The target is an archaeal HypC/HybG/HupF family hydrogenase formation chaperone.

Target sequence (residues cited without a prefix): MCLAIPGKIIEIKGSTAVIDYGFEKREANASLIDDLKVGDFVIVNAGFVMDKVPEEQALKSLEAWKNAGKNG

Starting antibody Fv (heavy chain H:, light chain L:, each numbered sequentially): VH: QVQLVQSGAEVKKPGASVKVSCKGSGYLSDEDTIHWVRQAPGQRLEWIGEIFLIFGVAKYNQKFKGRVTLTVDISASTAYMELSSLRSEDTAVYYCARLPPGKLNAGKPPIWGQGTLVTVSS VL: DVVMTQSPLSLPVTPGEPASISCRSSQSLYSEYWGNSLNWYLQKPGQSPQLLIYGGSNRASGVPDRFSGSGSGTDFTLKISRVEAEDVGVYYCMQDLYFPFTFGQGTKVEIK

The predicted pose of the binder on its target:
Amino acid sequence: MCLAIPGKIIEIKGSTAVIDYGFEKREANASLIDDLKVGDFVIVNAGFVMDKVPEEQALKSLEAWKNAGKNG
Amino acid sequence: QVQLVQSGAEVKKPGASVKVSCKGSGYLSDEDTIHWVRQAPGQRLEWIGEIFLIFGVAKYNQKFKGRVTLTVDISASTAYMELSSLRSEDTAVYYCARLPPGKLNAGKPPIWGQGTLVTVSS
Amino acid sequence: DVVMTQSPLSLPVTPGEPASISCRSSQSLYSEYWGNSLNWYLQKPGQSPQLLIYGGSNRASGVPDRFSGSGSGTDFTLKISRVEAEDVGVYYCMQDLYFPFTFGQGTKVEIK
Repeated sequence: MCLAIPGKIIEIKGSTAVIDYGFEKREANASLIDDLKVGDFVIVNAGFVMDKVPEEQALKSLEAWKNAGKNG
Repeated sequence: QVQLVQSGAEVKKPGASVKVSCKGSGYLSDEDTIHWVRQAPGQRLEWIGEIFLIFGVAKYNQKFKGRVTLTVDISASTAYMELSSLRSEDTAVYYCARLPPGKLNAGKPPIWGQGTLVTVSS
Repeated sequence: DVVMTQSPLSLPVTPGEPASISCRSSQSLYSEYWGNSLNWYLQKPGQSPQLLIYGGSNRASGVPDRFSGSGSGTDFTLKISRVEAEDVGVYYCMQDLYFPFTFGQGTKVEIK
């Protein structure tokens, strides 16, 4: 039920990625997923990038989060 | 205090393998990353790879891909580097190290092992 | 691979004099979130490397304030305002932005 919000990788340094959620940026360990690139959308759990999310799906999820904040 | 204590010097023939251990004495958590770096006589330092102690996930310098394997035994607080198909050019001091994380982390100072000389000669 | 180039490679100094070591990278080490991913190490004779400067300009814990780092992007400088006998050894710049992490050739600092 508690799904992680997808975020966009905006920088990578070694095995560390910076994930932009719009409202904040967080670091995550990127070593579990090969071929991560700046611009990829990802799900982070427990400080690790766990999966990629297709861009279209991620943008829809982020928009839903923003709209929930307006209504809530 | 955390210290990294490495196994002793090794002499090997070309074609053999060597496995160097790196034991943490003191606190070394599964969130730490251990790096391996070598230095041939009179040469610059060369990064071999890193291993995250959690999951035992490693990343390698492609120069060594296929010849180096990094592993960890969490219960023994020990990381290992194995280098196979040794050549004379692999003669070097091999270091393990905990390098600073990518962001501010006041609780985890950088630490280097004492180094392990590996000599490869026929 | 990012090529790190130091100059000079040998630097004889008189105690009390300043020293300056240049490091250039083949790619920019600057990023908006991280700043400059450039570190300086000193390897004293017979010892493991020790961190002096991280992030281009930040002194590591316990490092005397006579050591300073500056520069950005591709050009970096380590300065020692007044060299002491304990500062002899080989100084390396190192980038930790792109895999593989790479080091400069080293600058050997000795008392003349």

All structures and changes in binding described here are computed, not measured.

## Mutant 1

H:V57Q with L:S31H is predicted to be highly unfavorable for binding. In the starting design, H:V57 in CDR-H2 rests against target S31, and L:S31 in CDR-L1 hydrogen-bonds to E11. Both replacements are larger and may crowd these sites, but the mutant cannot be placed reliably on the target. The starting design remains the parent sequence.

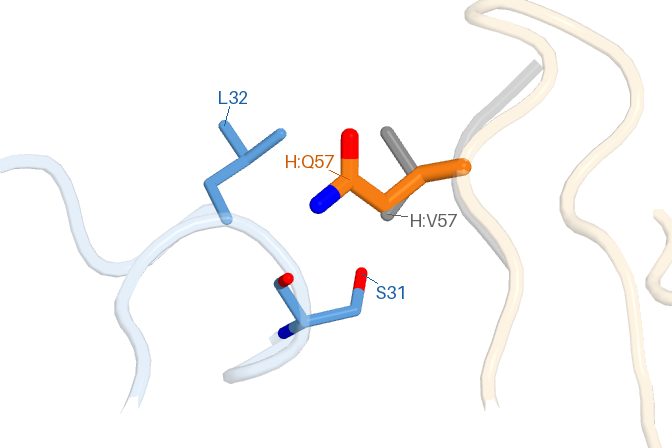
H:V57Q near target S31 and L32, overlaid on the parent pose, with the old side chain gray, the new one orange and target residues blue. Dashes in these pictures mark polar contacts in a single prediction; only those that persist from model to model count as bonds in the text.

## Mutant 2

With L:S31T and L:L97Y, the mutant is expected to outperform the parent sequence as a binder. Threonine keeps the hydrogen bond to E11 and adds packing against it. In CDR-L3, tyrosine retains leucine's contact with K13 and its main-chain bond to G14, while also touching I12 and hydrogen-bonding to E11. A ring tipped with a hydroxyl plausibly suits this partly nonpolar, partly acidic strand, although neither edit is tested alone. Both are carried forward.

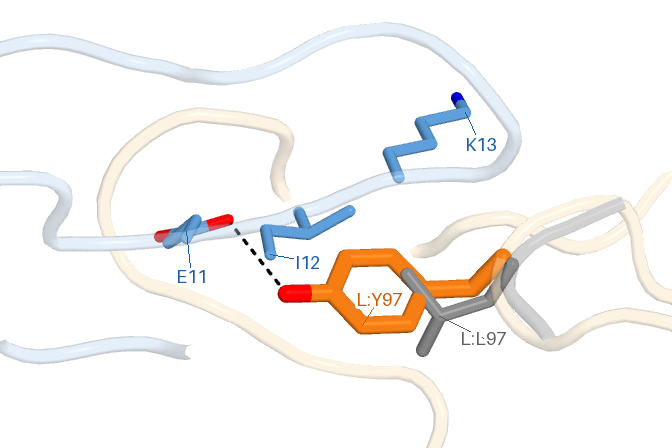
L:L97Y with target E11, I12 and K13.

## Mutant 3

L:T31R with L:W34D greatly reduces predicted target engagement relative to the parent sequence. L:W34 in CDR-L1 covers K13, T16, V18 and E27 and, like L:T31, hydrogen-bonds to E11. No dependable complex emerges for the mutant. Aspartate presumably gives up that broad packing surface while bringing negative charge near E11 and E27.

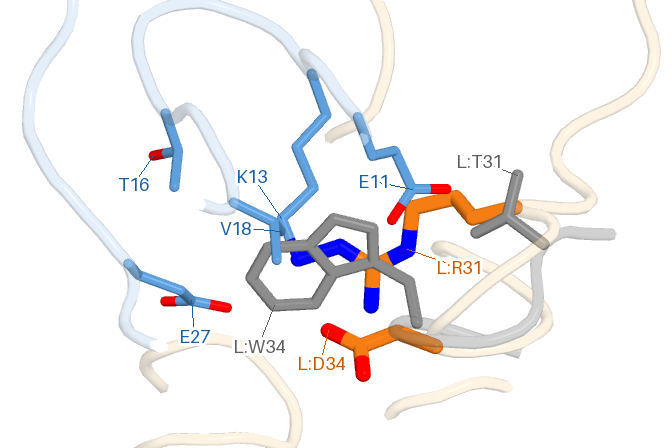
L:W34D and L:T31R with target E11, K13, T16, V18 and E27.

## Mutant 4

According to the prediction, the L:F99Q, L:F101H mutant binds far worse than the parent sequence. These CDR-L3 phenylalanines lie against G14, with L:F99 also reaching S15. Glycine leaves the loop backbone open to a flat ring, and the more polar pair may cover it poorly, though the mutant's placement is uncertain.

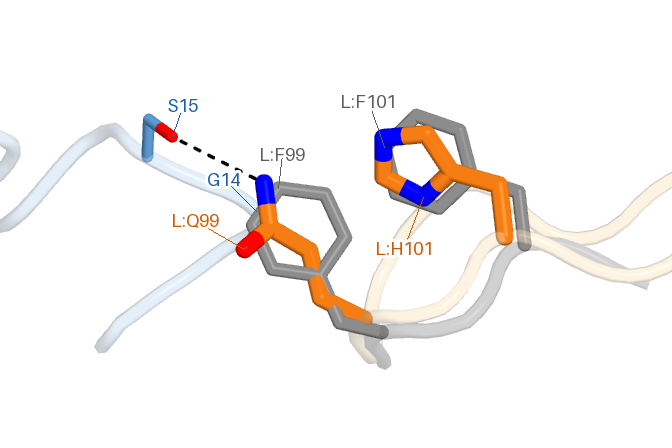
L:F99Q and L:F101H with target G14 and S15.

## Mutant 5

The L:E32K, L:Y97N mutant probably binds much worse, as modelled. L:E32 only grazes E11, whereas L:Y97 runs along the target from E11 to G14. The new contacts cannot be assigned, but asparagine seems too short to replace tyrosine here. The charge reversal at L:32 may also contribute.

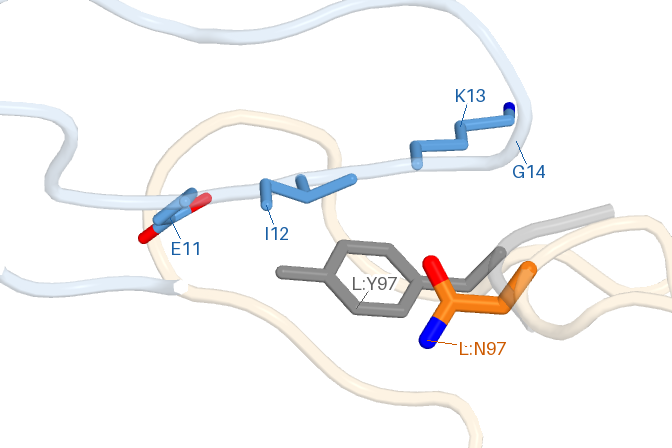
L:Y97N with target E11, I12, K13 and G14.

## Mutant 6

H:F52N with L:T31R is computed to be strongly unfavorable. In CDR-H2, asparagine keeps phenylalanine's contact with F48 but not with N29. Arginine still touches E11 but lacks threonine's hydrogen bond, suggesting that an opposite charge is no substitute for a well-placed hydroxyl. Gains elsewhere, including H:V57 against L32 and a bond from L:Y97 to the I12 backbone, do not compensate.

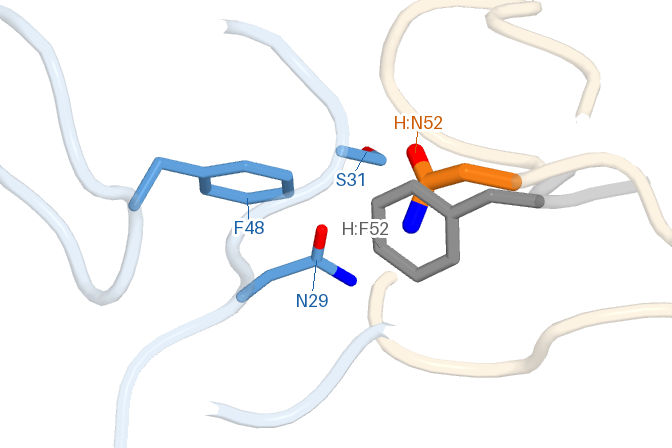
H:F52N with target N29, S31 and F48.

## Mutant 7

If H:K59T and L:F99S are introduced, the parent sequence is expected to remain much the better binder. H:K59 in CDR-H2 lies against target S31 and forms a salt bridge with D34, while L:F99 covers G14 and S15. The mutant has no well-defined binding mode, but threonine cannot supply the charge, nor serine the ring, and either loss could matter.

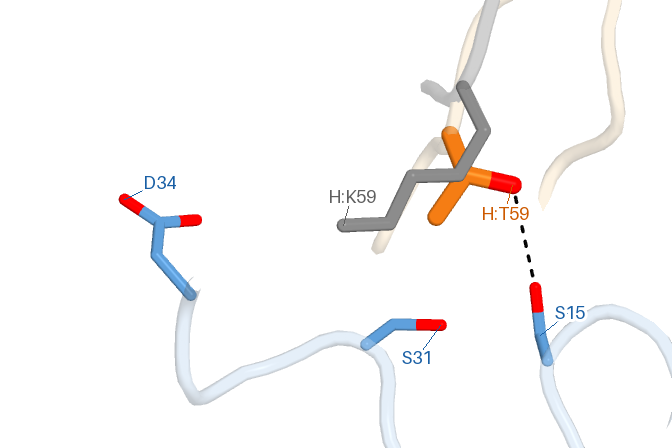
H:K59T with target S15, S31 and D34.

## Mutant 8

H:K103E alone sharply reduces modelled engagement. The CDR-H3 lysine lies against E27, whereas glutamate makes no lasting contact with the target. The hydrogen bond from L:Y97 to E11 also disappears. Repulsion between the new carboxylate and E27 is a likely cause of the decline.

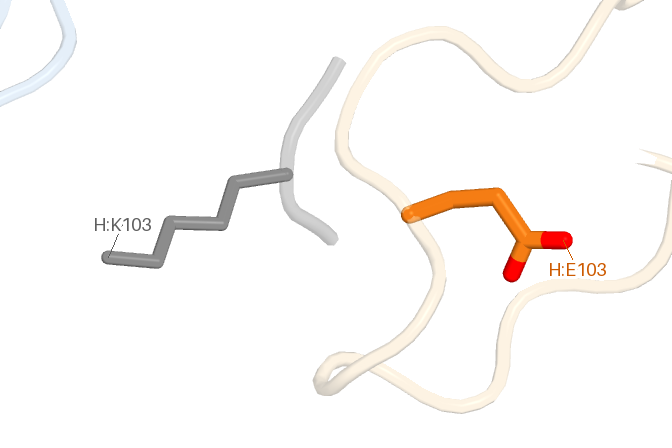
H:K103E, with the parent overlaid on the mutant pose and no target residue close enough to draw.

## Mutant 9

The prediction has the L:Y33L, L:Y97E mutant binding far worse than the parent sequence. L:Y33 in CDR-L1 sits across V18, K25 and E27, hydrogen-bonds to E27 and bonds to E11 through its backbone. The mutant's geometry is unresolved, but leucine lacks the hydroxyl, and glutamate at L:97 would probably face the like-charged E11.

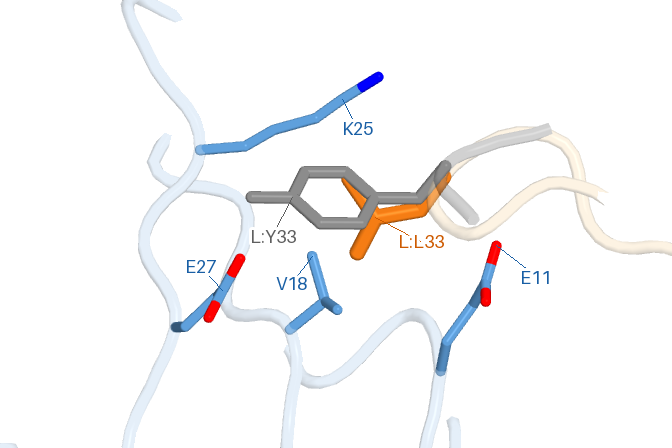
L:Y33L overlaid on the parent pose, with target E11, V18, K25 and E27.

## Mutant 10

The H:F52I, L:F99T mutant is expected to bind much more weakly. Isoleucine keeps the contact with F48 but loses N29, and threonine keeps G14 but loses S15. H:V57 gains contact with L32, while L:Y97 no longer bonds to E11. The smaller, beta-branched side chains may fit these sites less well, although their effects cannot be separated.

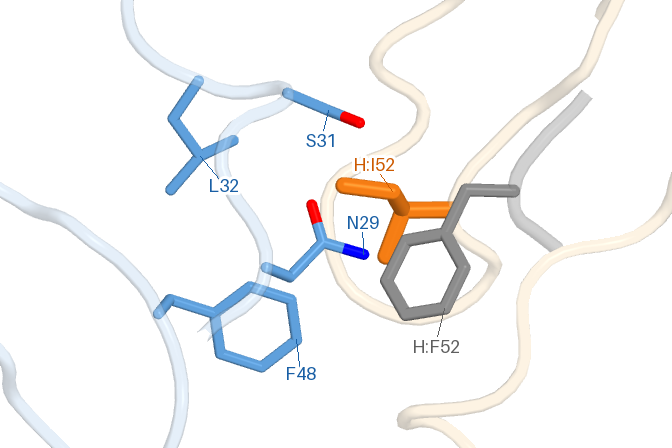
H:F52I with target N29, S31, L32 and F48.

## Mutant 11

H:P101Q is predicted to be favorable for binding. Proline at this CDR-H3 position has no persistent target contact, whereas glutamine hydrogen-bonds to T16. Nearby, the backbone of H:K103 gains a bond to E27. The amide appears to supply a polar partner for T16, and removing proline may let the loop settle differently. The edit joins the parent sequence.

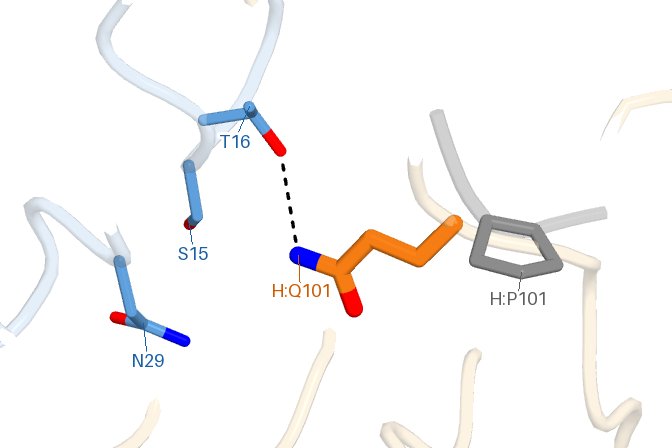
H:P101Q with target S15, T16 and N29.

## Mutant 12

With L:S37Q and L:Y97T, the mutant is expected to fall far short of the parent sequence. In CDR-L1, glutamine touches K13 but loses serine's hydrogen bond to it. Threonine preserves the K13 packing and the main-chain bond to G14 without reaching E11 or I12. L:T31 also loses E11, and L:Y33 its bond to E27. New bonds from L:E32 to E11 and L:W34 to E27 apparently cannot offset this rearrangement.

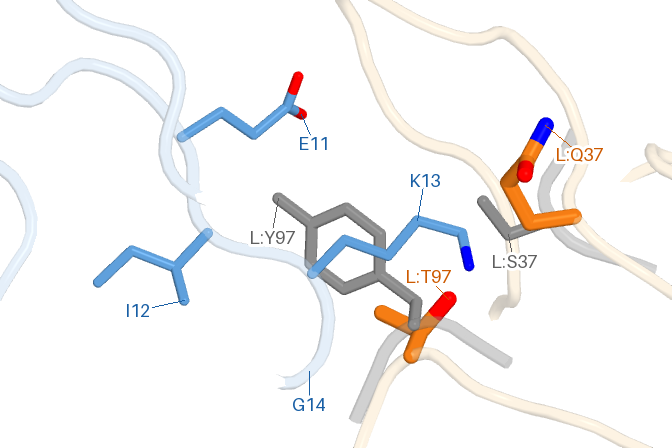
L:Y97T and L:S37Q with target E11, I12, K13 and G14.

## Mutant 13

L:S37N with L:F101Y greatly lowers computed engagement. Asparagine keeps the hydrogen bond to K13 and adds packing, so its own contacts do not explain the result. Tyrosine only brushes G14, where phenylalanine sits closely. L:Y97 loses its hold on E11 and I12, and L:T31 its packing against E11, suggesting that even modest added bulk here disturbs neighboring residues.

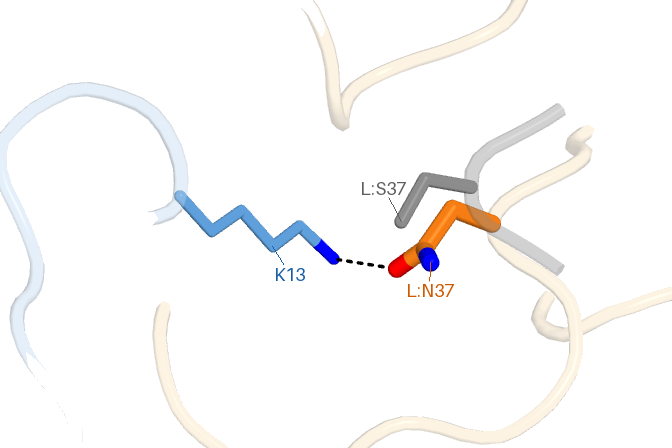
L:S37N with target K13.

## Mutant 14

According to the prediction, the L:T31V, L:Y97R mutant binds far less well than the parent sequence. Both original side chains offer a hydroxyl to E11. Valine mimics threonine's shape without that group, and arginine replaces the ring with a positive charge near K13. These are plausible costs, but no reliable structure is available to confirm them.

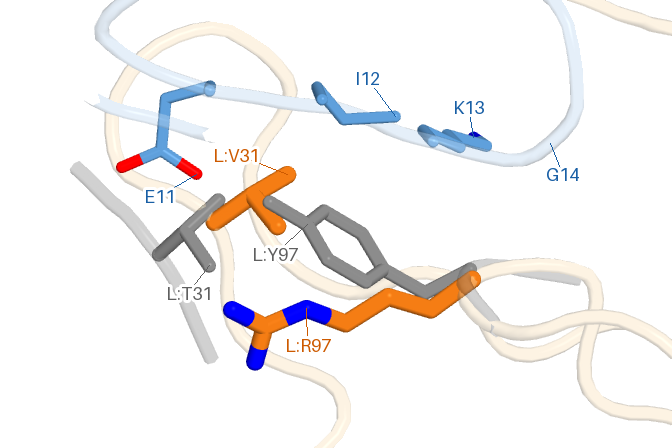
L:Y97R and L:T31V with target E11, I12, K13 and G14.

## Mutant 15

The H:F52N, L:Y33R mutant probably binds much worse, by computation. In the parent sequence, H:F52 now contacts only F48, while L:Y33 spans V18, K25 and E27. How the mutant would sit is unclear. Exchanging both rings for strongly polar groups may leave the nonpolar F48 and V18 poorly covered.

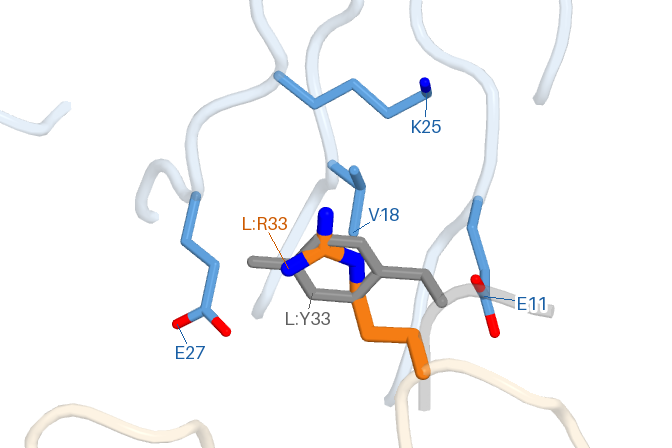
L:Y33R with target E11, V18, K25 and E27.

## Mutant 16

H:F52L with L:F99H is modelled as favorable for binding. Leucine maintains the contact with F48, histidine still covers G14 and S15, and H:V57 gains packing against L32. Unlike glutamine, serine or threonine, histidine preserves a flat ring at L:99. Leucine stays nonpolar without isoleucine's beta branch. These features may matter, but the contacts change little and do not show which edit helps. Both are carried forward.

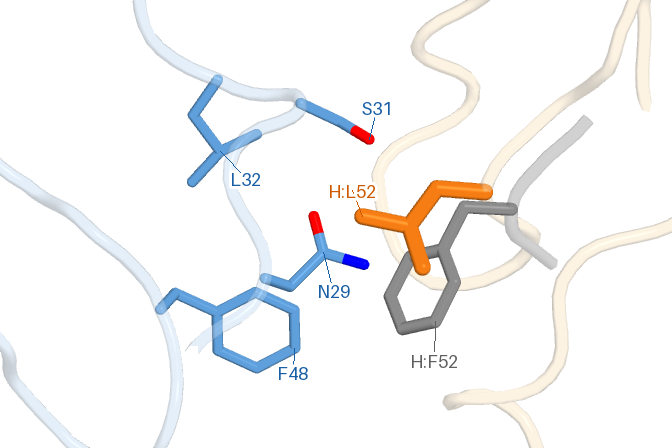
H:F52L with target N29, S31, L32 and F48.

## Mutant 17

If L:T31A and L:Y33F are introduced, the parent sequence is predicted to be by far the better binder. Alanine loses threonine's hydrogen bond and scarcely reaches E11. Phenylalanine still lies on V18 and E27, but the K25 contact and the hydrogen bonds to E27 and E11 are gone. L:W34 shifts from E27 toward E11, I12 and A17, and L:Y97 leaves I12. Each edit removes a hydroxyl, suggesting that one or both of these groups help to position CDR-L1.

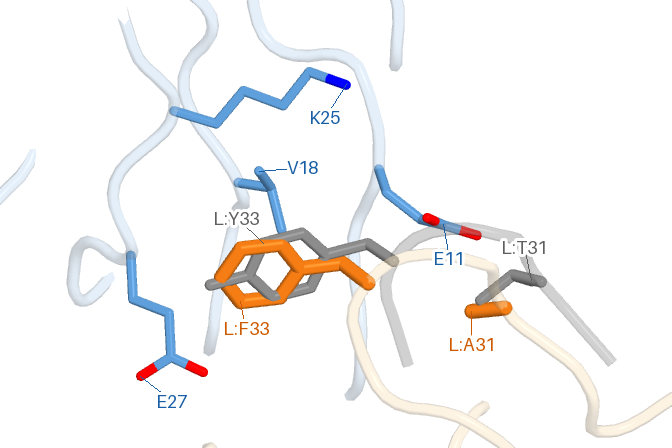
L:Y33F and L:T31A with target E11, V18, K25 and E27.

## Resulting design and target preferences

The best design is mutant 16, which carries H:F52L, H:P101Q, L:S31T, L:L97Y and L:F99H. It is predicted to bind far better than the starting design, and its interface is modelled with confidence.

Final sequence: VH: QVQLVQSGAEVKKPGASVKVSCKGSGYLSDEDTIHWVRQAPGQRLEWIGEILLIFGVAKYNQKFKGRVTLTVDISASTAYMELSSLRSEDTAVYYCARLPQGKLNAGKPPIWGQGTLVTVSS VL: DVVMTQSPLSLPVTPGEPASISCRSSQSLYTEYWGNSLNWYLQKPGQSPQLLIYGGSNRASGVPDRFSGSGSGTDFTLKISRVEAEDVGVYYCMQDYYHPFTFGQGTKVEIK

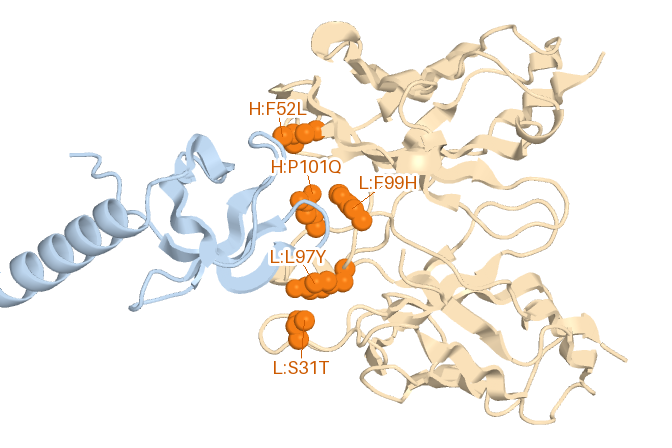
The whole final complex, with the target pale blue, the binder pale orange and side chains that differ from the start as orange spheres.

The predictions favor aromatic and hydroxyl-bearing residues along the target's charged strands. L:T31 and L:Y97 hydrogen-bond to E11, L:Y33 bonds to E27, and L:W34 provides a broad surface over K13, T16, V18 and E27. K13 also takes a hydrogen bond from the small L:S37 and a salt bridge from L:D96. The G14–S15 loop is best served by flat rings at L:H99 and L:F101, with H:E50 bonding to S15.

On the heavy chain, the favored arrangement places nonpolar H:L52, H:I54, H:F55 and H:V57 over the patch formed by L32 and F48. Around it, the amide of H:Q101 meets T16, H:K59 pairs with D34, and H:K103 lies beside E27.

The predictions disfavor acidic side chains near E11 or E27, most directly at H:103. They also weigh against removing the hydroxyls at L:31 and L:33, replacing the light-chain contact rings with nonaromatic groups, and enlarging L:37 or L:101. Those cautions come from paired edits, so the cost at each individual position remains an inference.